The target is the anti-adapter protein IraM from Enterobacteriaceae.

Target sequence: MQWNIENSLVCPVTGTGFSVAASAKNLKLIIWYNGDYFLRVGSVINITKNEVLINGKPGDLQVIHAFPYTETLWSTFSRYIDCPGNLNPMLLICNRRSVCKFALCPYGTRQKRPQ

Starting nanobody, numbered sequentially: QVQLQESGGGLVQAGGSLRLSCAASGRTSNIFMTGWYRQAPGKEREFVATIYKPGITDYADSVKGRFTISRDNAKNTVYLQMNSLKPEDTAVYYCAALYFEVDLEEDEILERYEYWGQGTQVTVSS

In silico complex, binder last:
Amino acid sequence: MQWNIENSLVCPVTGTGFSVAASAKNLKLIIWYNGDYFLRVGSVINITKNEVLINGKPGDLQVIHAFPYTETLWSTFSRYIDCPGNLNPMLLICNRRSVCKFALCPYGTRQKRPQ
Amino acid sequence: QVQLQESGGGLVQAGGSLRLSCAASGRTSNIFMTGWYRQAPGKEREFVATIYKPGITDYADSVKGRFTISRDNAKNTVYLQMNSLKPEDTAVYYCAALYFEVDLEEDEILERYEYWGQGTQVTVSS
């Protein structure tokens, strides 16, 4: 089944992602996931029994859980999930690295604290 | 199926504290959220607090700073710590859980259920 990513949040405290995924069959979900990929807006996911394709390429995406989408639920998640890159994906330097569980920033933002 | 059992209600003086418990049993792995609602006599049921599966919490404005929702996953139990209680907090408190299961391959909601506890009375005397 093909899913189109309409919105995304990096959750630095858990090292996981939340994305709004929409299918052609009018199902709209919030997916909670981890893996090697952070799903940016405009990403296309194809899920089959044998593999997950992320933008046409095999990917390691582990869906922890999926929830039906509501505007209220997404607004709540957006308010409480506190990653600066969620508001500004072009941020060059991040000062929240000490609380972030990602080894590599999903937005590509450099650590403020030195090596 | 999921069963919810509330406990911890009772009579307490204003300014006091209580901790409510909501123990879940049965098929609990797909519980999306567990929340607390309350209903005072002659009033509509109102939202108090919720905790979502990832650990995110939300509160009604009337209880922010006084009430704390938390979860012990090992015991399948959600707690509501109620501090600085006021007579206006007097109500029957209900635990509710929302269960979802989705098939991402078939683009289908497999199960959706709403489970409620029986309620526990909280009475705050002046």

Every structure and binding outcome here is computed, and none is measured.

## Variant 1: D58->N

In the binder's CDR2, D58 touches target T76 and forms a salt bridge with target R79. Does predicted binding get worse or better with D58->N?

Much worse. No reliable pose emerges. Asparagine has a similar shape but no charge, so the starting design probably depends on the attraction to R79.

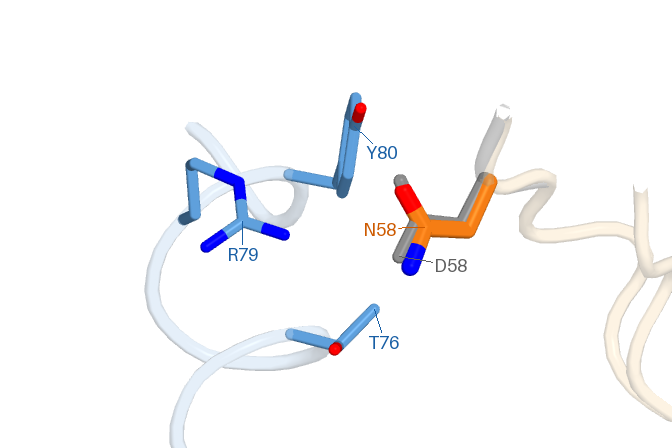
D58->N laid onto the earlier pose, with the old side chain gray, the new one orange, and target T76, R79 and Y80 blue. Here and below, any dashes link polar atoms that lie close in one sampled model; a bond that most other predictions lack is treated as absent in the text.

## Variant 2: D58->Q

D58->Q puts a longer amide in place of the same salt-bridging aspartate. Briefly, what is the predicted effect on binding?

It impairs it severely. The pose is uncertain, suggesting that extra reach cannot replace the charge.

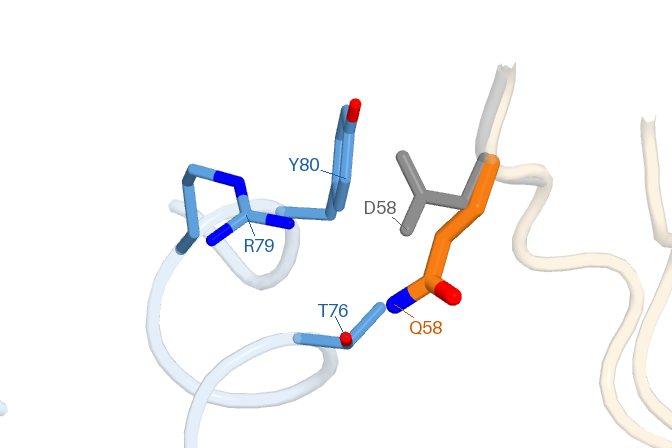
D58->Q laid onto the earlier pose, beside target T76, R79 and Y80.

## Variant 3: D58->L

D58->L offers target T76 and R79 a hydrophobic neighbor instead. Is predicted binding increased, decreased or unchanged?

Greatly decreased. Again no dependable pose appears, plausibly because leucine cannot pair with R79 either.

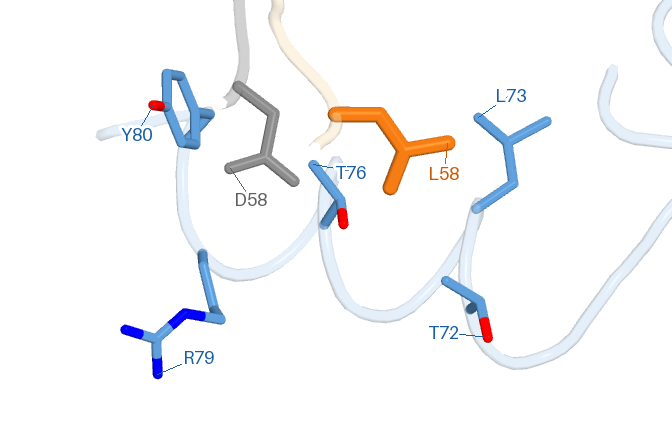
D58->L with target T72, L73, T76, R79 and Y80.

## Variant 4: I56->T

The binder's I56, in CDR2, rests against target F77, Y80 and I81. Does I56->T help or harm predicted binding?

It harms it badly, leaving no convincing pose. Smaller, more polar threonine probably covers this hydrophobic patch poorly. The starting sequence remains the working design.

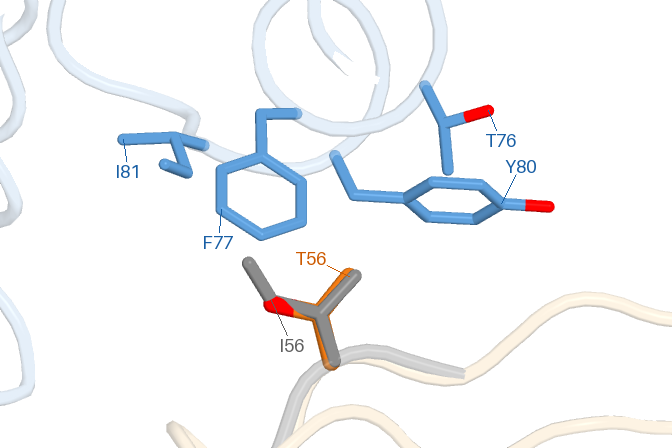
I56->T laid onto the earlier pose, beside target T76, F77, Y80 and I81.

## Variant 5: E108->R

E108, in the binder's CDR3, only grazes target L27. Does E108->R leave predicted affinity where it is?

No, predicted affinity rises sharply, and this becomes the working design. R108 also just grazes L27, but backbone hydrogen bonds appear from binder G55 to target Y80 and from binder E106 to target K25. Reversing a charge may ease repulsion within this acidic loop, though R108's own contacts do not explain the gain.

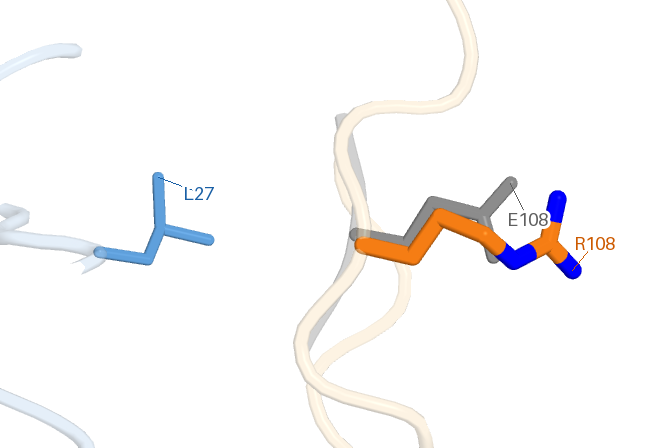
E108->R beside target L27.

## Variant 6: G55->F and F100->M

Binder G55 makes that backbone bond to Y80, while F100 in CDR3 lies against target L29, A66, F67 and P68. With G55->F and F100->M, does predicted binding go down?

Yes, it drops. F55 reaches target C11 and T14 but loses the hydrogen bond, and M100 retains only F67 and P68. Either loss could be responsible.

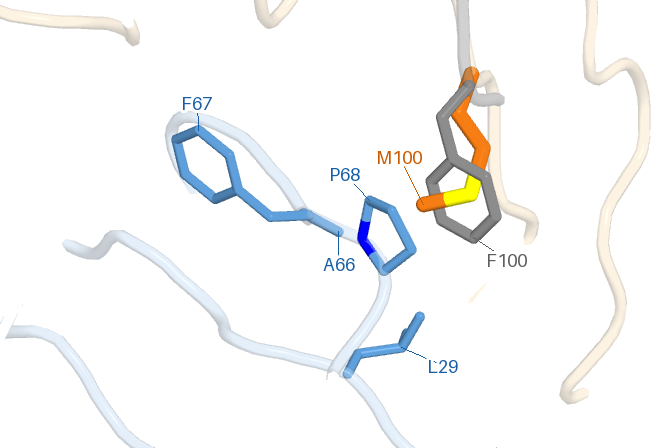
F100->M with target L29, A66, F67 and P68.

## Variant 7: M33->E

M33, in the binder's CDR1, has no consistent target contact. Is binding expected to get worse or better with M33->E?

Worse. E33 makes no consistent contact either. Binder F32 gains target H65, while binder F100 loses target A66. The added charge may disturb neighboring loops.

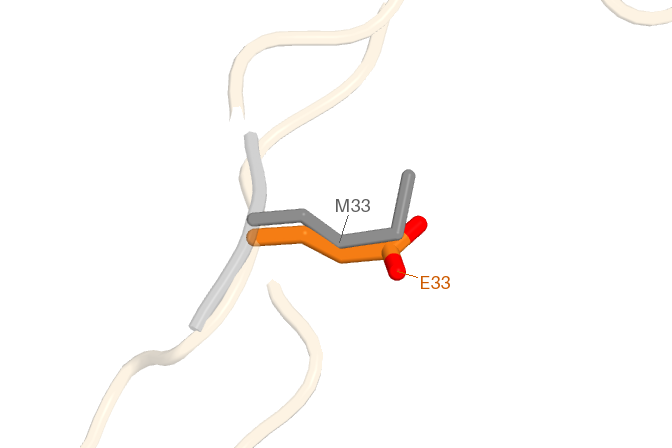
M33->E, with no target residue close enough to draw.

## Variant 8: I56->T and D107->E

Binder I56 covers target F77, Y80 and I81. In CDR3, D107 touches target M1, W3, K25 and L27 and hydrogen-bonds to S23. What do I56->T and D107->E do to modelled binding?

They impair it. E107 adds hydrogen bonds to the target backbone at M1 and Q2 but leaves L27. T56 loses I81, and binder G55 loses its bond to Y80. Poorer hydrophobic coverage would fit variant 4, although D107->E is not tested alone.

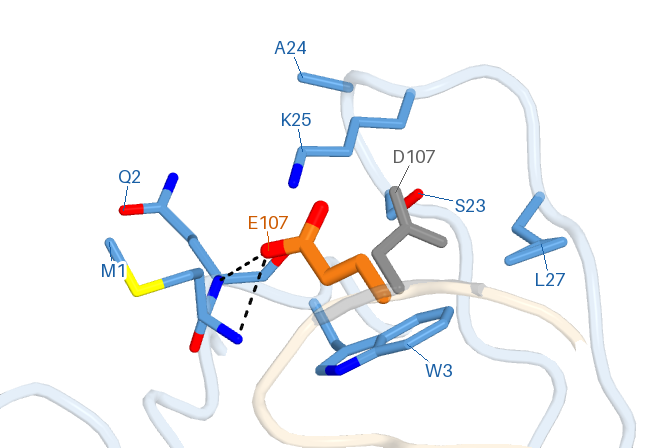
D107->E with target M1, Q2, W3, S23, K25 and L27.

## Variant 9: F32->T

The binder's F32, in CDR1, leans on target F67 and P68. With F32->T, is computed binding increased, decreased or unchanged?

Essentially unchanged, and the mutation is not kept. T32 touches target H65 and F67, while binder R112 picks up P68, so the ring appears dispensable.

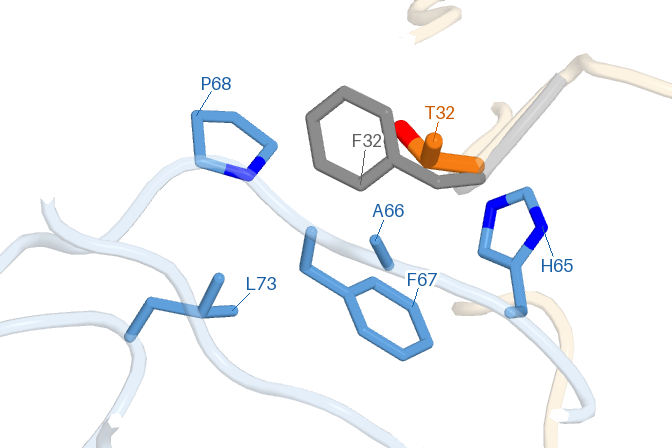
F32->T with target H65, A66, F67, P68 and L73.

## Variant 10: N30->T

Binder N30, also in CDR1, touches target H65. Does N30->T help or harm predicted binding?

It harms it greatly. T30 scarcely reaches H65. Binder K53 trades H65 for target W32, binder F32 and Y99 gain H65, and binder P54 loses target F67. Threonine's branching close to the backbone may reshape the loop.

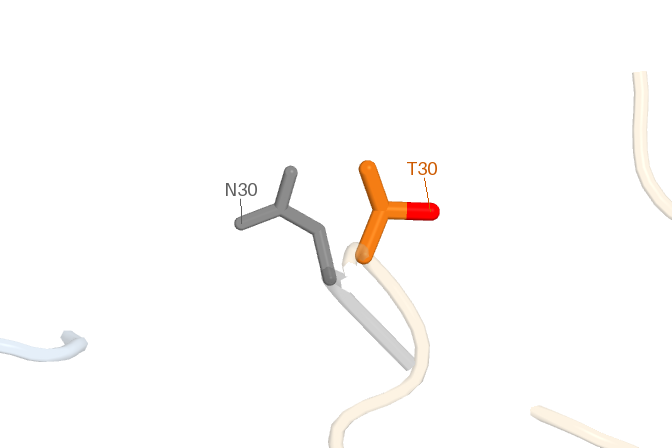
N30->T, with the old binder laid onto the new pose and no target residue close enough to draw.

## Variant 11: I56->F and D58->L

Binder I56 meets target F77, Y80 and I81, and binder D58 pairs with target R79. Do I56->F and D58->L leave predicted affinity intact?

Yes, roughly intact, and neither is kept. F56 adds target F18 to its patch, while L58 only brushes target T76, R79 and Y80. Unlike in variant 3, losing the salt bridge is tolerated, perhaps thanks to the larger ring, the inherited E108->R, or both.

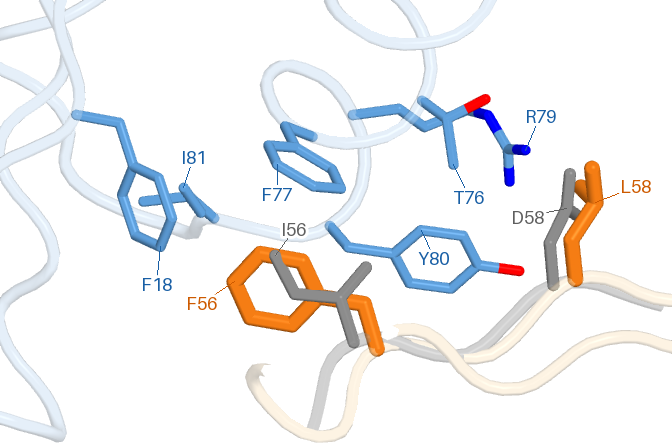
I56->F and D58->L with target F18, T76, F77, R79, Y80 and I81.

## Variant 12: D107->F and Y113->S

Binder D107 sits among target M1, W3, S23, K25 and L27, while Y113, also in CDR3, has no lasting target contact. With D107->F and Y113->S, does predicted binding go down?

No, it goes up, and both join E108->R in the working design. F107 lies against target M1, Q2, W3 and S23, giving up the hydrogen bond to S23, and S113 stays off the interface. Aromatic packing against W3 may outweigh the lost contacts, but the mutations' effects cannot be separated.

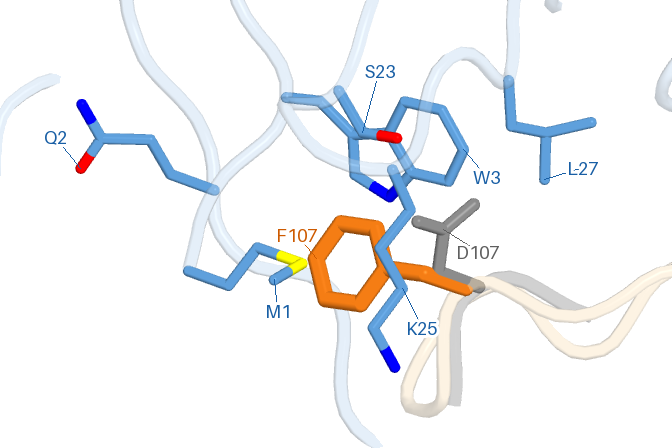
D107->F with target M1, Q2, W3, S23, K25 and L27.

## Variant 13: N30->L and F32->G

Binder N30 now only skims target H65, and binder F32 contacts target F67 and P68. Does predicted binding get worse or better with N30->L and F32->G?

Most likely neither, so the working design stands. Both new residues make only glancing contact, and binder L98 takes up P68. Binder D58 loses its salt bridge but regains target T76. Again the ring at 32 seems optional.

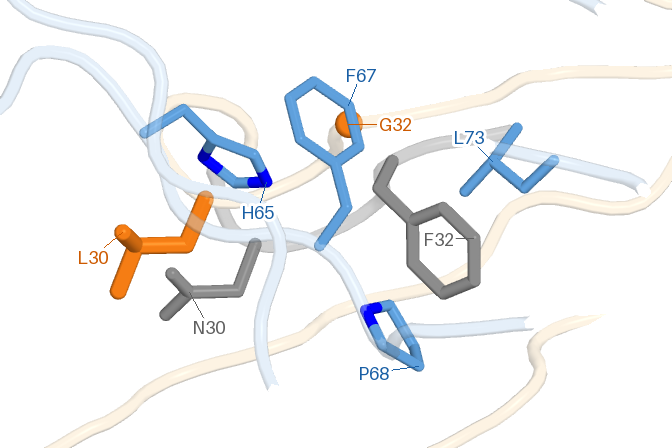
N30->L and F32->G with target H65, F67, P68 and L73.

## Variant 14: L104->T and I109->F

In the binder's CDR3, L104 nestles against target W3, I47 and V63, with a backbone hydrogen bond to W3. Binder I109 touches target L27. How do L104->T and I109->F affect modelled binding?

They impair it severely. T104 keeps only V63, F109 has no stable contact, and binder F107 shifts toward target L29 and I31. The loop probably loses its anchoring, through either mutation or both.

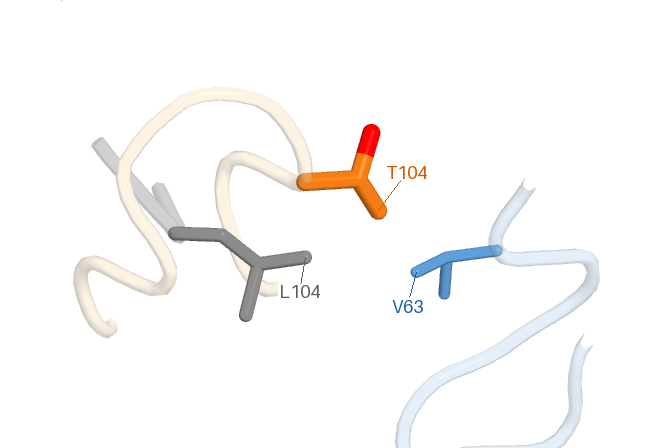
L104->T beside target V63, with the old binder laid onto the new pose.

## Variant 15: V102->G and F107->M

In CDR3, binder V102 touches target L29, and binder F107 covers target M1, Q2, W3 and S23. With V102->G and F107->M, is predicted binding increased, decreased or unchanged?

Greatly decreased, with no trustworthy pose. Glycine may loosen the loop and methionine may pack less well than a ring, but neither is tested alone.

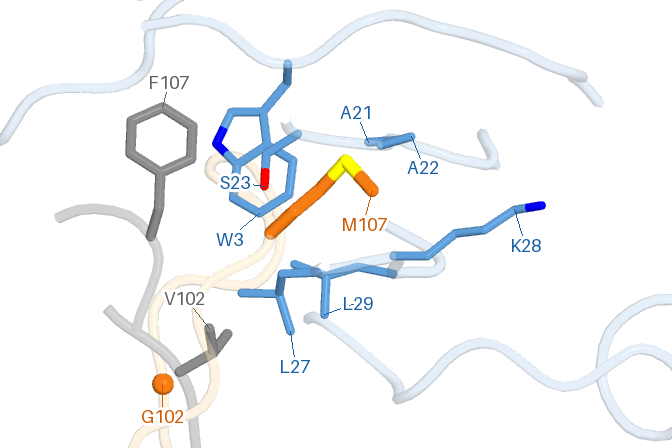
V102->G and F107->M laid onto the earlier pose, near target W3, S23, L27 and L29.

## What the target wants

The best design is variant 12, carrying E108->R, D107->F and Y113->S. It is predicted to bind far better than the start.

Final sequence: QVQLQESGGGLVQAGGSLRLSCAASGRTSNIFMTGWYRQAPGKEREFVATIYKPGITDYADSVKGRFTISRDNAKNTVYLQMNSLKPEDTAVYYCAALYFEVDLEEFRILERSEYWGQGTQVTVSS

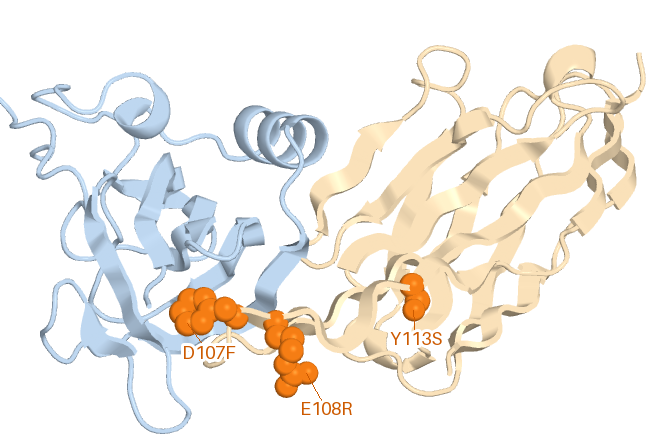
The final complex, with the target pale blue, the binder pale orange and the mutated side chains as orange spheres.

The predictions favor broad hydrophobic coverage. In CDR2, binder Y52, P54 and I56 cover the surface around target F18, F77 and Y80, and position 56 suits a bulky nonpolar residue. Aspartate at 58 pairs with target R79, which appears essential at the start but less so later.

In CDR3, they favor hydrophobic side chains at 100, 102, 104 and 109, facing target W3, L27, L29, I47, V63 and F67. Arginine is preferred over glutamate at 108, and phenylalanine at 107 does well alongside serine at 113. In CDR1, position 32 tolerates small residues.

The predictions argue against threonine at binder positions 30 or 56, glutamate at 33, and combined mutations that strip away CDR3's hydrophobic contacts.